Biochemist: The target is large ribosomal subunit protein uL24: MLIKTGDKVRVISGKDRGQEGTVKKVISAKNRIVVEGVNKIKKHQKPTNVNPQGGIVDIEAPIDASNVMYLDPSTNEPTRLGVRREDGKRVRYAKKSGKDLEN

The starting nanobody, numbered sequentially, is: EVQLVESGGGLVQTGDSLRLSCAASGSTSNIASAAWFRQAPGKQRELVARVFSGGTTDYADFAKVRFTISRDTAKQTVYLQMSSLRPEDTAVYYCAVNKLLGNYWGQGTQVTVSS

Structural biologist: Every structure and binding change here is a computational prediction, not an observation.

Biochemist: Would the L100→G variant bind less well than the starting design?

Structural biologist: No, it is predicted to bind better, and becomes the parent. In CDR3, leucine rests against target R17, whereas glycine only grazes target R10 and G18. Two hydrogen bonds to R10 disappear, but binder framework residues F37 and Q44 reach target S74. Perhaps a smaller, more flexible loop lets the nanobody settle differently.

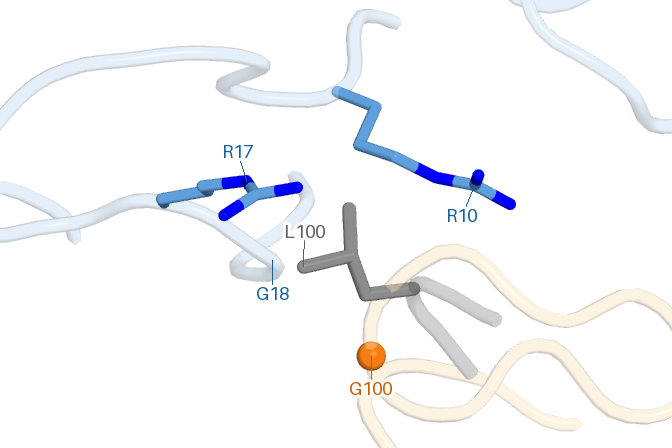
L100→G beside target R10, R17 and G18, with the old side chain gray, the new orange and target residues blue. In every panel, a dashed line is a polar contact in that particular model; the discussion ignores those that don't recur across predictions.

Biochemist: Is N98→H an improvement or a regression?

Structural biologist: A large predicted regression, with no reliable binding pose. This CDR3 asparagine hydrogen-bonds to target R10, E20 and N76, a network that a bulkier ring probably cannot reproduce.

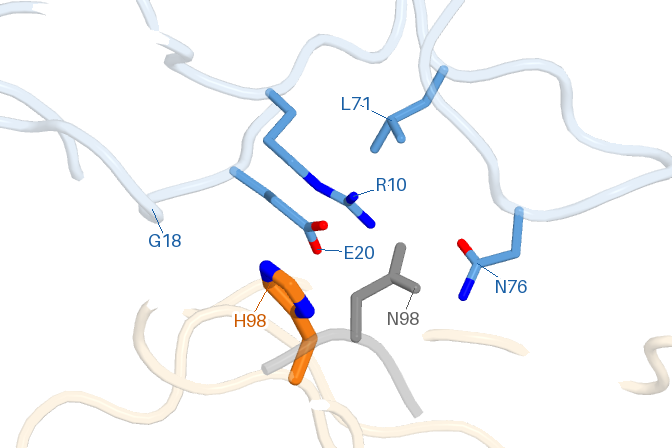
N98→H with target R10, G18, E20, L71 and N76.

Biochemist: What's the likely effect of G100→Y?

Structural biologist: Likely a large loss in binding. Tyrosine reaches target R17, as leucine does, and the framework contacts with target S74 vanish. That suggests glycine's freedom is worth more than touching R17.

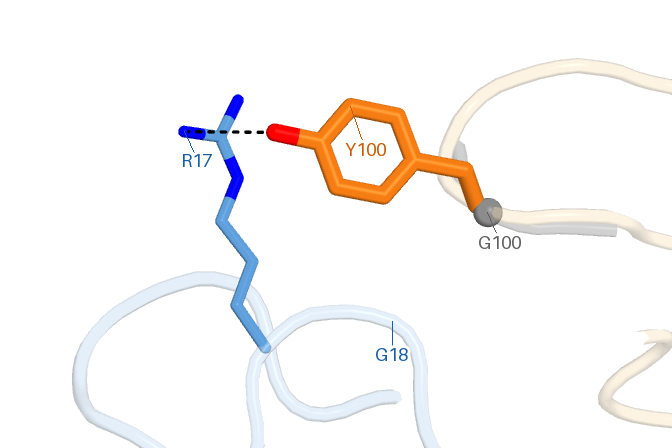
G100→Y with target R17 and G18.

Biochemist: Good or bad for binding: T56→S with G100→S?

Structural biologist: Bad, by prediction. In CDR2, S56 trades packing against target E36 for a hydrogen bond to it. S100, like glycine, just brushes target R10 and G18, yet the S74 contacts go again. I suspect position 100, though neither swap is isolated.

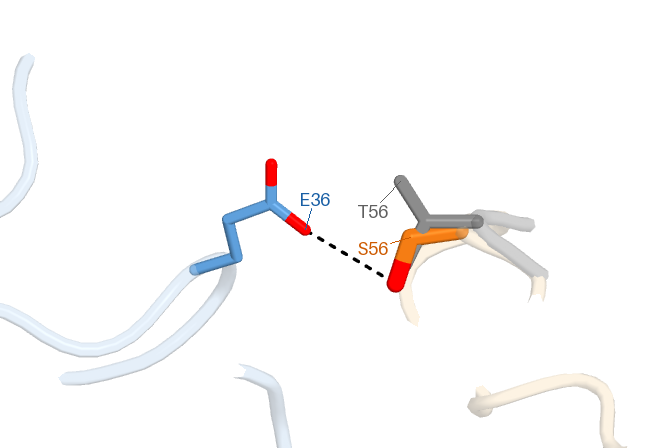
T56→S with target E36.

Biochemist: How do A32→L, R50→Q and D58→E together alter recognition of the target?

Structural biologist: Predicted recognition worsens sharply, leaving no dependable pose. In the parent, A32 in CDR1 sits against target E20, while in CDR2, R50 hydrogen-bonds to target N76 and D58 forms a salt bridge with target K8. Any of the three swaps could be responsible.

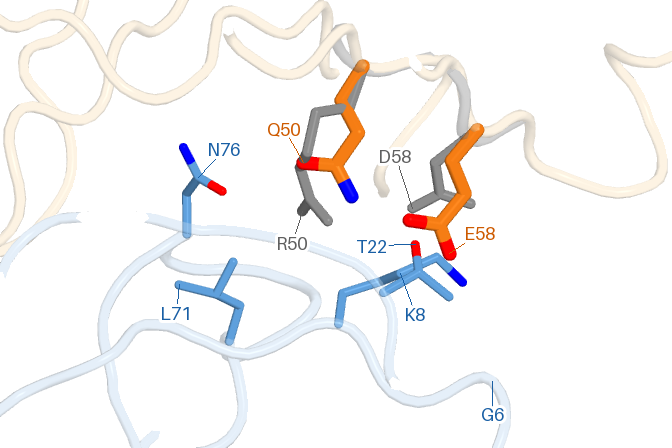
D58→E and R50→Q laid onto the parent's pose, with target G6, K8, T22, L71 and N76.

Biochemist: Explain briefly how S33→W changes binding.

Structural biologist: It severely erodes predicted binding, and no convincing pose emerges. The small CDR1 serine hydrogen-bonds to target E20. Tryptophan removes that hydroxyl and probably overfills the space.

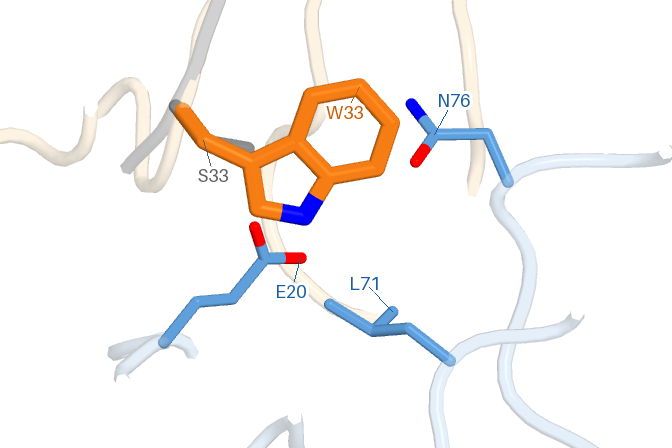
S33→W laid onto the parent's pose, with target E20, L71 and N76.

Biochemist: Would the A32→R variant bind less well than the parent?

Structural biologist: Yes, far less well in the model, which cannot place it reliably. Arginine might seem a natural partner for target E20, but alanine already lies against that residue, so room may matter more than charge.

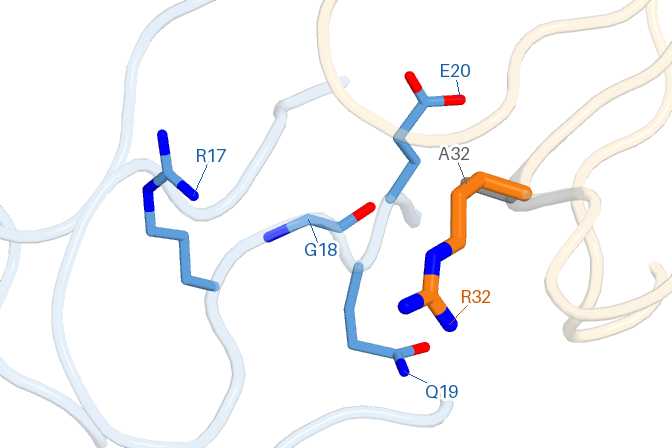
A32→R with target R17, G18, Q19 and E20.

Biochemist: Is S33→I with G100→S an improvement or a regression?

Structural biologist: A large computed regression, without a trustworthy pose. Isoleucine cannot make serine's hydrogen bond to target E20. The earlier variant containing S100 keeps its pose, which casts suspicion on position 33.

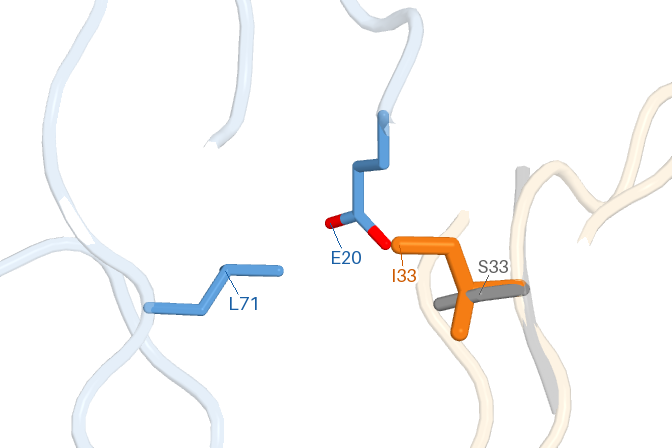
S33→I laid onto the parent's pose, with target E20 and L71.

Biochemist: What's the likely effect of T56→I with G100→N?

Structural biologist: Likely a heavy loss in binding. Isoleucine lies against target E36 much as threonine does, while N100 finds no steady partner. Binder L101 gains contact with target R10, but the S74 contacts disappear, again accompanying the loss of glycine. Either swap may contribute.

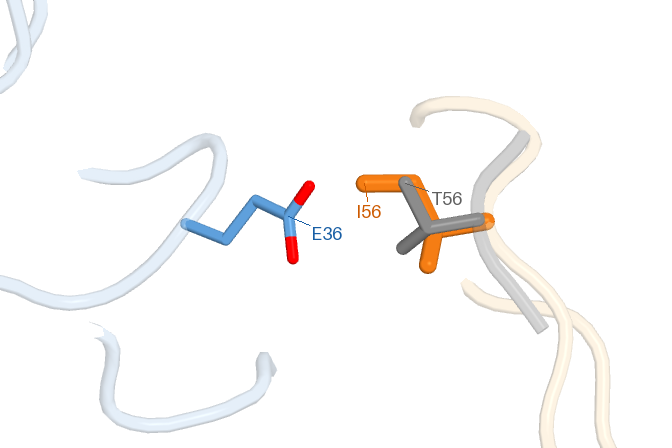
T56→I with target E36.

Biochemist: Good or bad for binding: F52→Y, L101→F and N103→W?

Structural biologist: Very bad, the model predicts, and the pose becomes uncertain. In the parent, F52 in CDR2 covers target K8, E20 and G21. In CDR3, L101 meets target R10 and R17, and N103 touches target E77. All three side chains grow, so crowding is plausible, but I cannot say where.

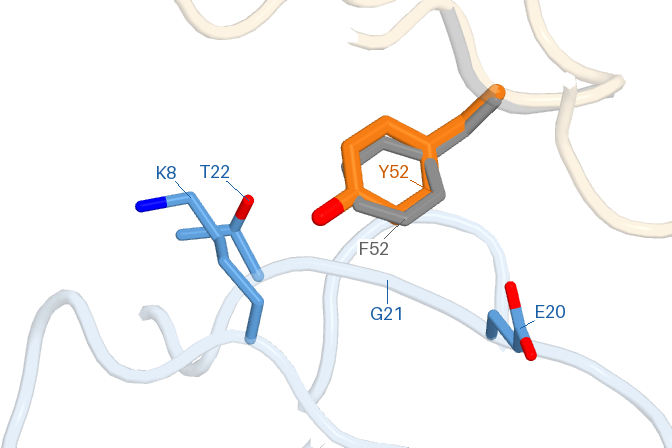
F52→Y laid onto the parent's pose, with target K8, E20, G21 and T22.

Biochemist: How do A34→M, T56→S and L101→M alter recognition?

Structural biologist: Predicted recognition improves, making this the parent. M101 keeps the backbone hydrogen bond to target R10 and extends leucine's packing from R17 to R10 and I12. A flexible, nonpolar chain plausibly suits that isoleucine and the arginines' hydrocarbon stems. S56 only skims target T22 and E36, and CDR1 position 34 has no steady target contact before or after. No swap earns the credit alone.

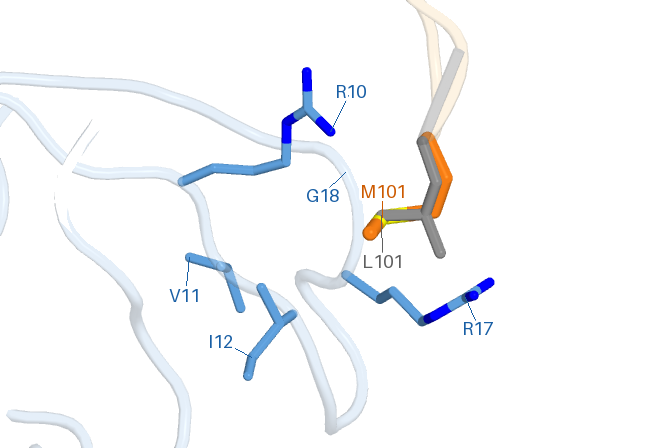
L101→M with target R10, V11, I12, R17 and G18.

Biochemist: Explain briefly how D58→E with N103→S changes binding.

Structural biologist: The pair boosts predicted binding, and both swaps are carried forward. S103 exchanges contact with target E77 for a hydrogen bond to target N76. E58 still leans on target K8, but without the salt bridge. The binder also gains packing on target Q19, L71 and P73 while losing it on S74, so the benefit may come from a small overall shift.

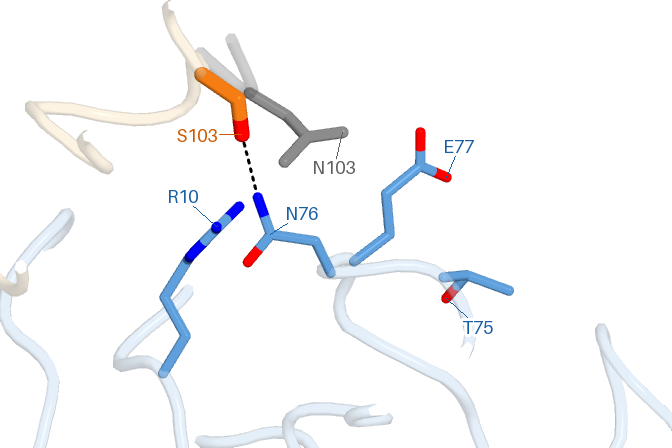
N103→S with target R10, T75, N76 and E77.

Biochemist: Would the N98→D variant bind less well than the parent?

Structural biologist: Yes, it is expected to bind far less well, with no credible pose. Asparagine hydrogen-bonds to target E20 and N76. Aspartate has nearly the same shape, but lacks the amide donor and brings negative charge toward E20. Given the histidine result too, both shape and chemistry seem to matter.

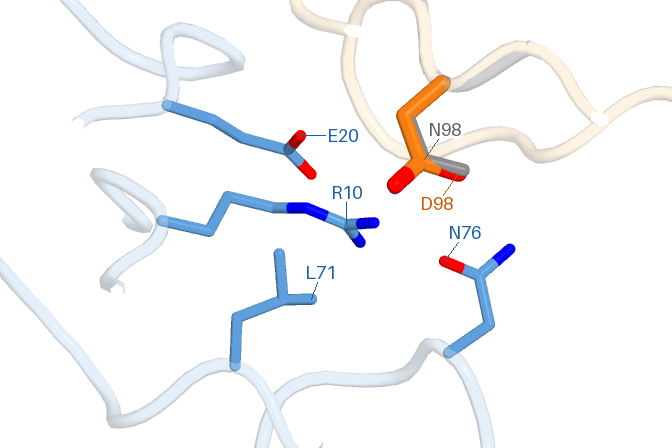
N98→D laid onto the parent's pose, with target R10, E20, L71 and N76.

Biochemist: Is F52→T with M101→L an improvement or a regression?

Structural biologist: A large predicted regression. Phenylalanine spans target K8, E20, G21 and L71, whereas threonine holds none of them. L101 still contacts target R10, I12 and R17, and earlier parents carry it, so the missing ring is the likelier cause.

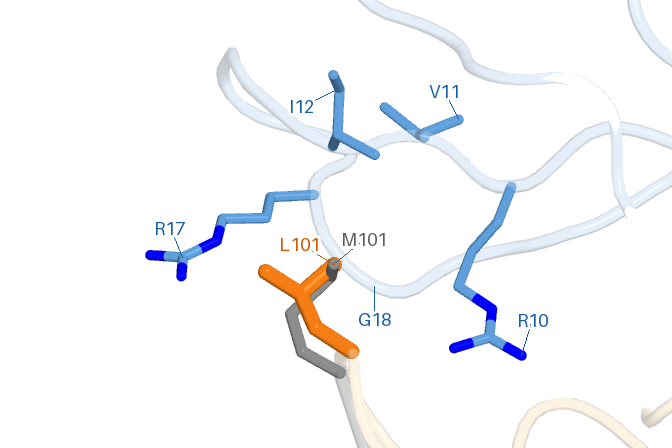
M101→L with target R10, V11, I12, R17 and G18.

Biochemist: What's the likely effect of S33→K with T57→W?

Structural biologist: Likely a steep loss in binding, with no settled pose. Lysine could in principle pair with target E20, but it is much longer than the serine that bonds there. T57 in CDR2 hardly reaches target K8, and tryptophan's share of the damage is unknown.

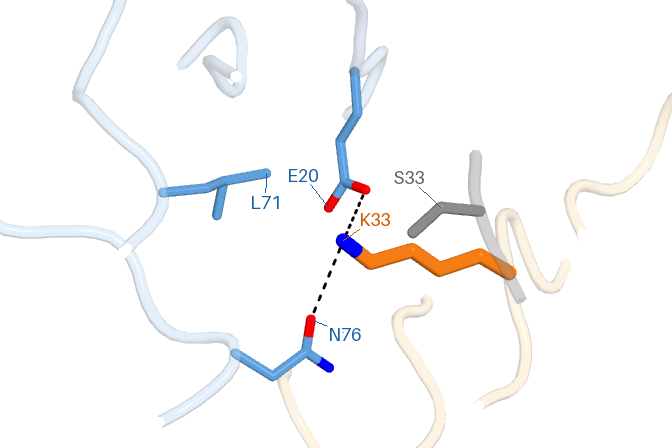
S33→K with target E20, L71 and N76.

Biochemist: Good or bad for binding: E58→D with S103→E?

Structural biologist: Very bad, as modelled. D58 stays against target K8 without regaining the salt bridge. E103 loses serine's hydrogen bond to target N76, and framework W105 loses its contact there too. Since earlier parents carry D58, I suspect the glutamate, possibly because target E77 is nearby.

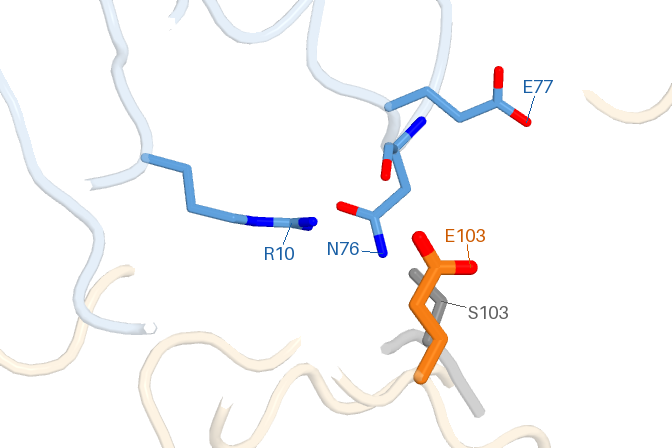
S103→E with target R10, N76 and E77.

Biochemist: How do S33→Y and G54→N alter recognition?

Structural biologist: Computed recognition worsens greatly, and no firm pose remains. Tyrosine has a hydroxyl, but probably holds it too far out to replace serine's bond to target E20. G54 in CDR2 only brushes target E36, and that swap's effect cannot be separated.

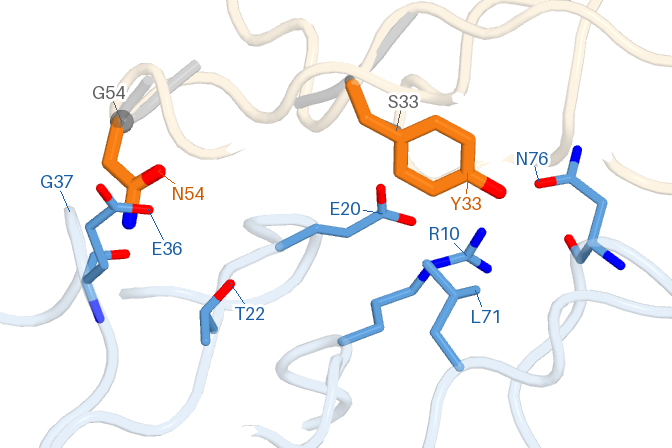
S33→Y and G54→N laid onto the parent's pose, with target R10, E20, T22, E36, G37, L71 and N76.

Biochemist: Which design is best overall?

Structural biologist: The one combining A34→M, T56→S, D58→E, L100→G, L101→M and N103→S. It is predicted to bind far better than the start, with a confidently modelled interface.

Its sequence is: EVQLVESGGGLVQTGDSLRLSCAASGSTSNIASMAWFRQAPGKQRELVARVFSGGSTEYADFAKVRFTISRDTAKQTVYLQMSSLRPEDTAVYYCAVNKGMGSYWGQGTQVTVSS

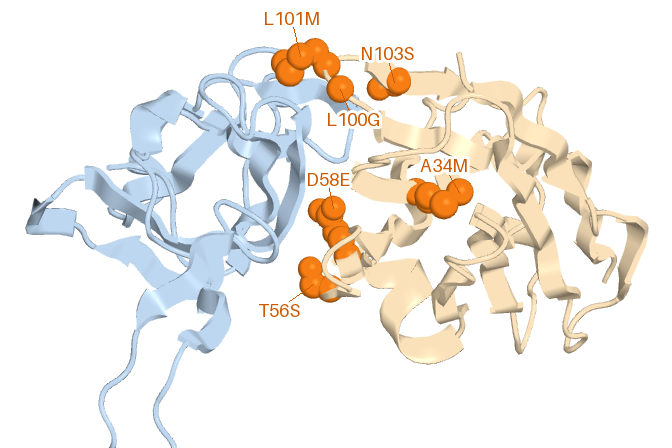
The final complex, with the target pale blue, the binder pale orange and changed side chains as orange spheres.

Biochemist: What does this target want from a binder?

Structural biologist: The predictions favor small, neutral partners around target E20: alanine at binder position 32, serine at 33 and asparagine at 98. They favor phenylalanine at 52, spanning target K8, E20, G21 and L71, and glycine at 100. Target N76 takes hydrogen bonds from binder R50, N98 and S103, flanked by framework F37 and W105.

With less certainty, since these arrive alongside other swaps, they favor methionine at 101 against target R10, I12 and R17, serine at 56 bonding to target T22 and E36, and glutamate at 58 against target K8.

They argue against bulk at 32 or 33, even when positively charged, against histidine or aspartate at 98, and against replacing G100. Losing the ring at 52 or putting an acid at 103 probably hurts too.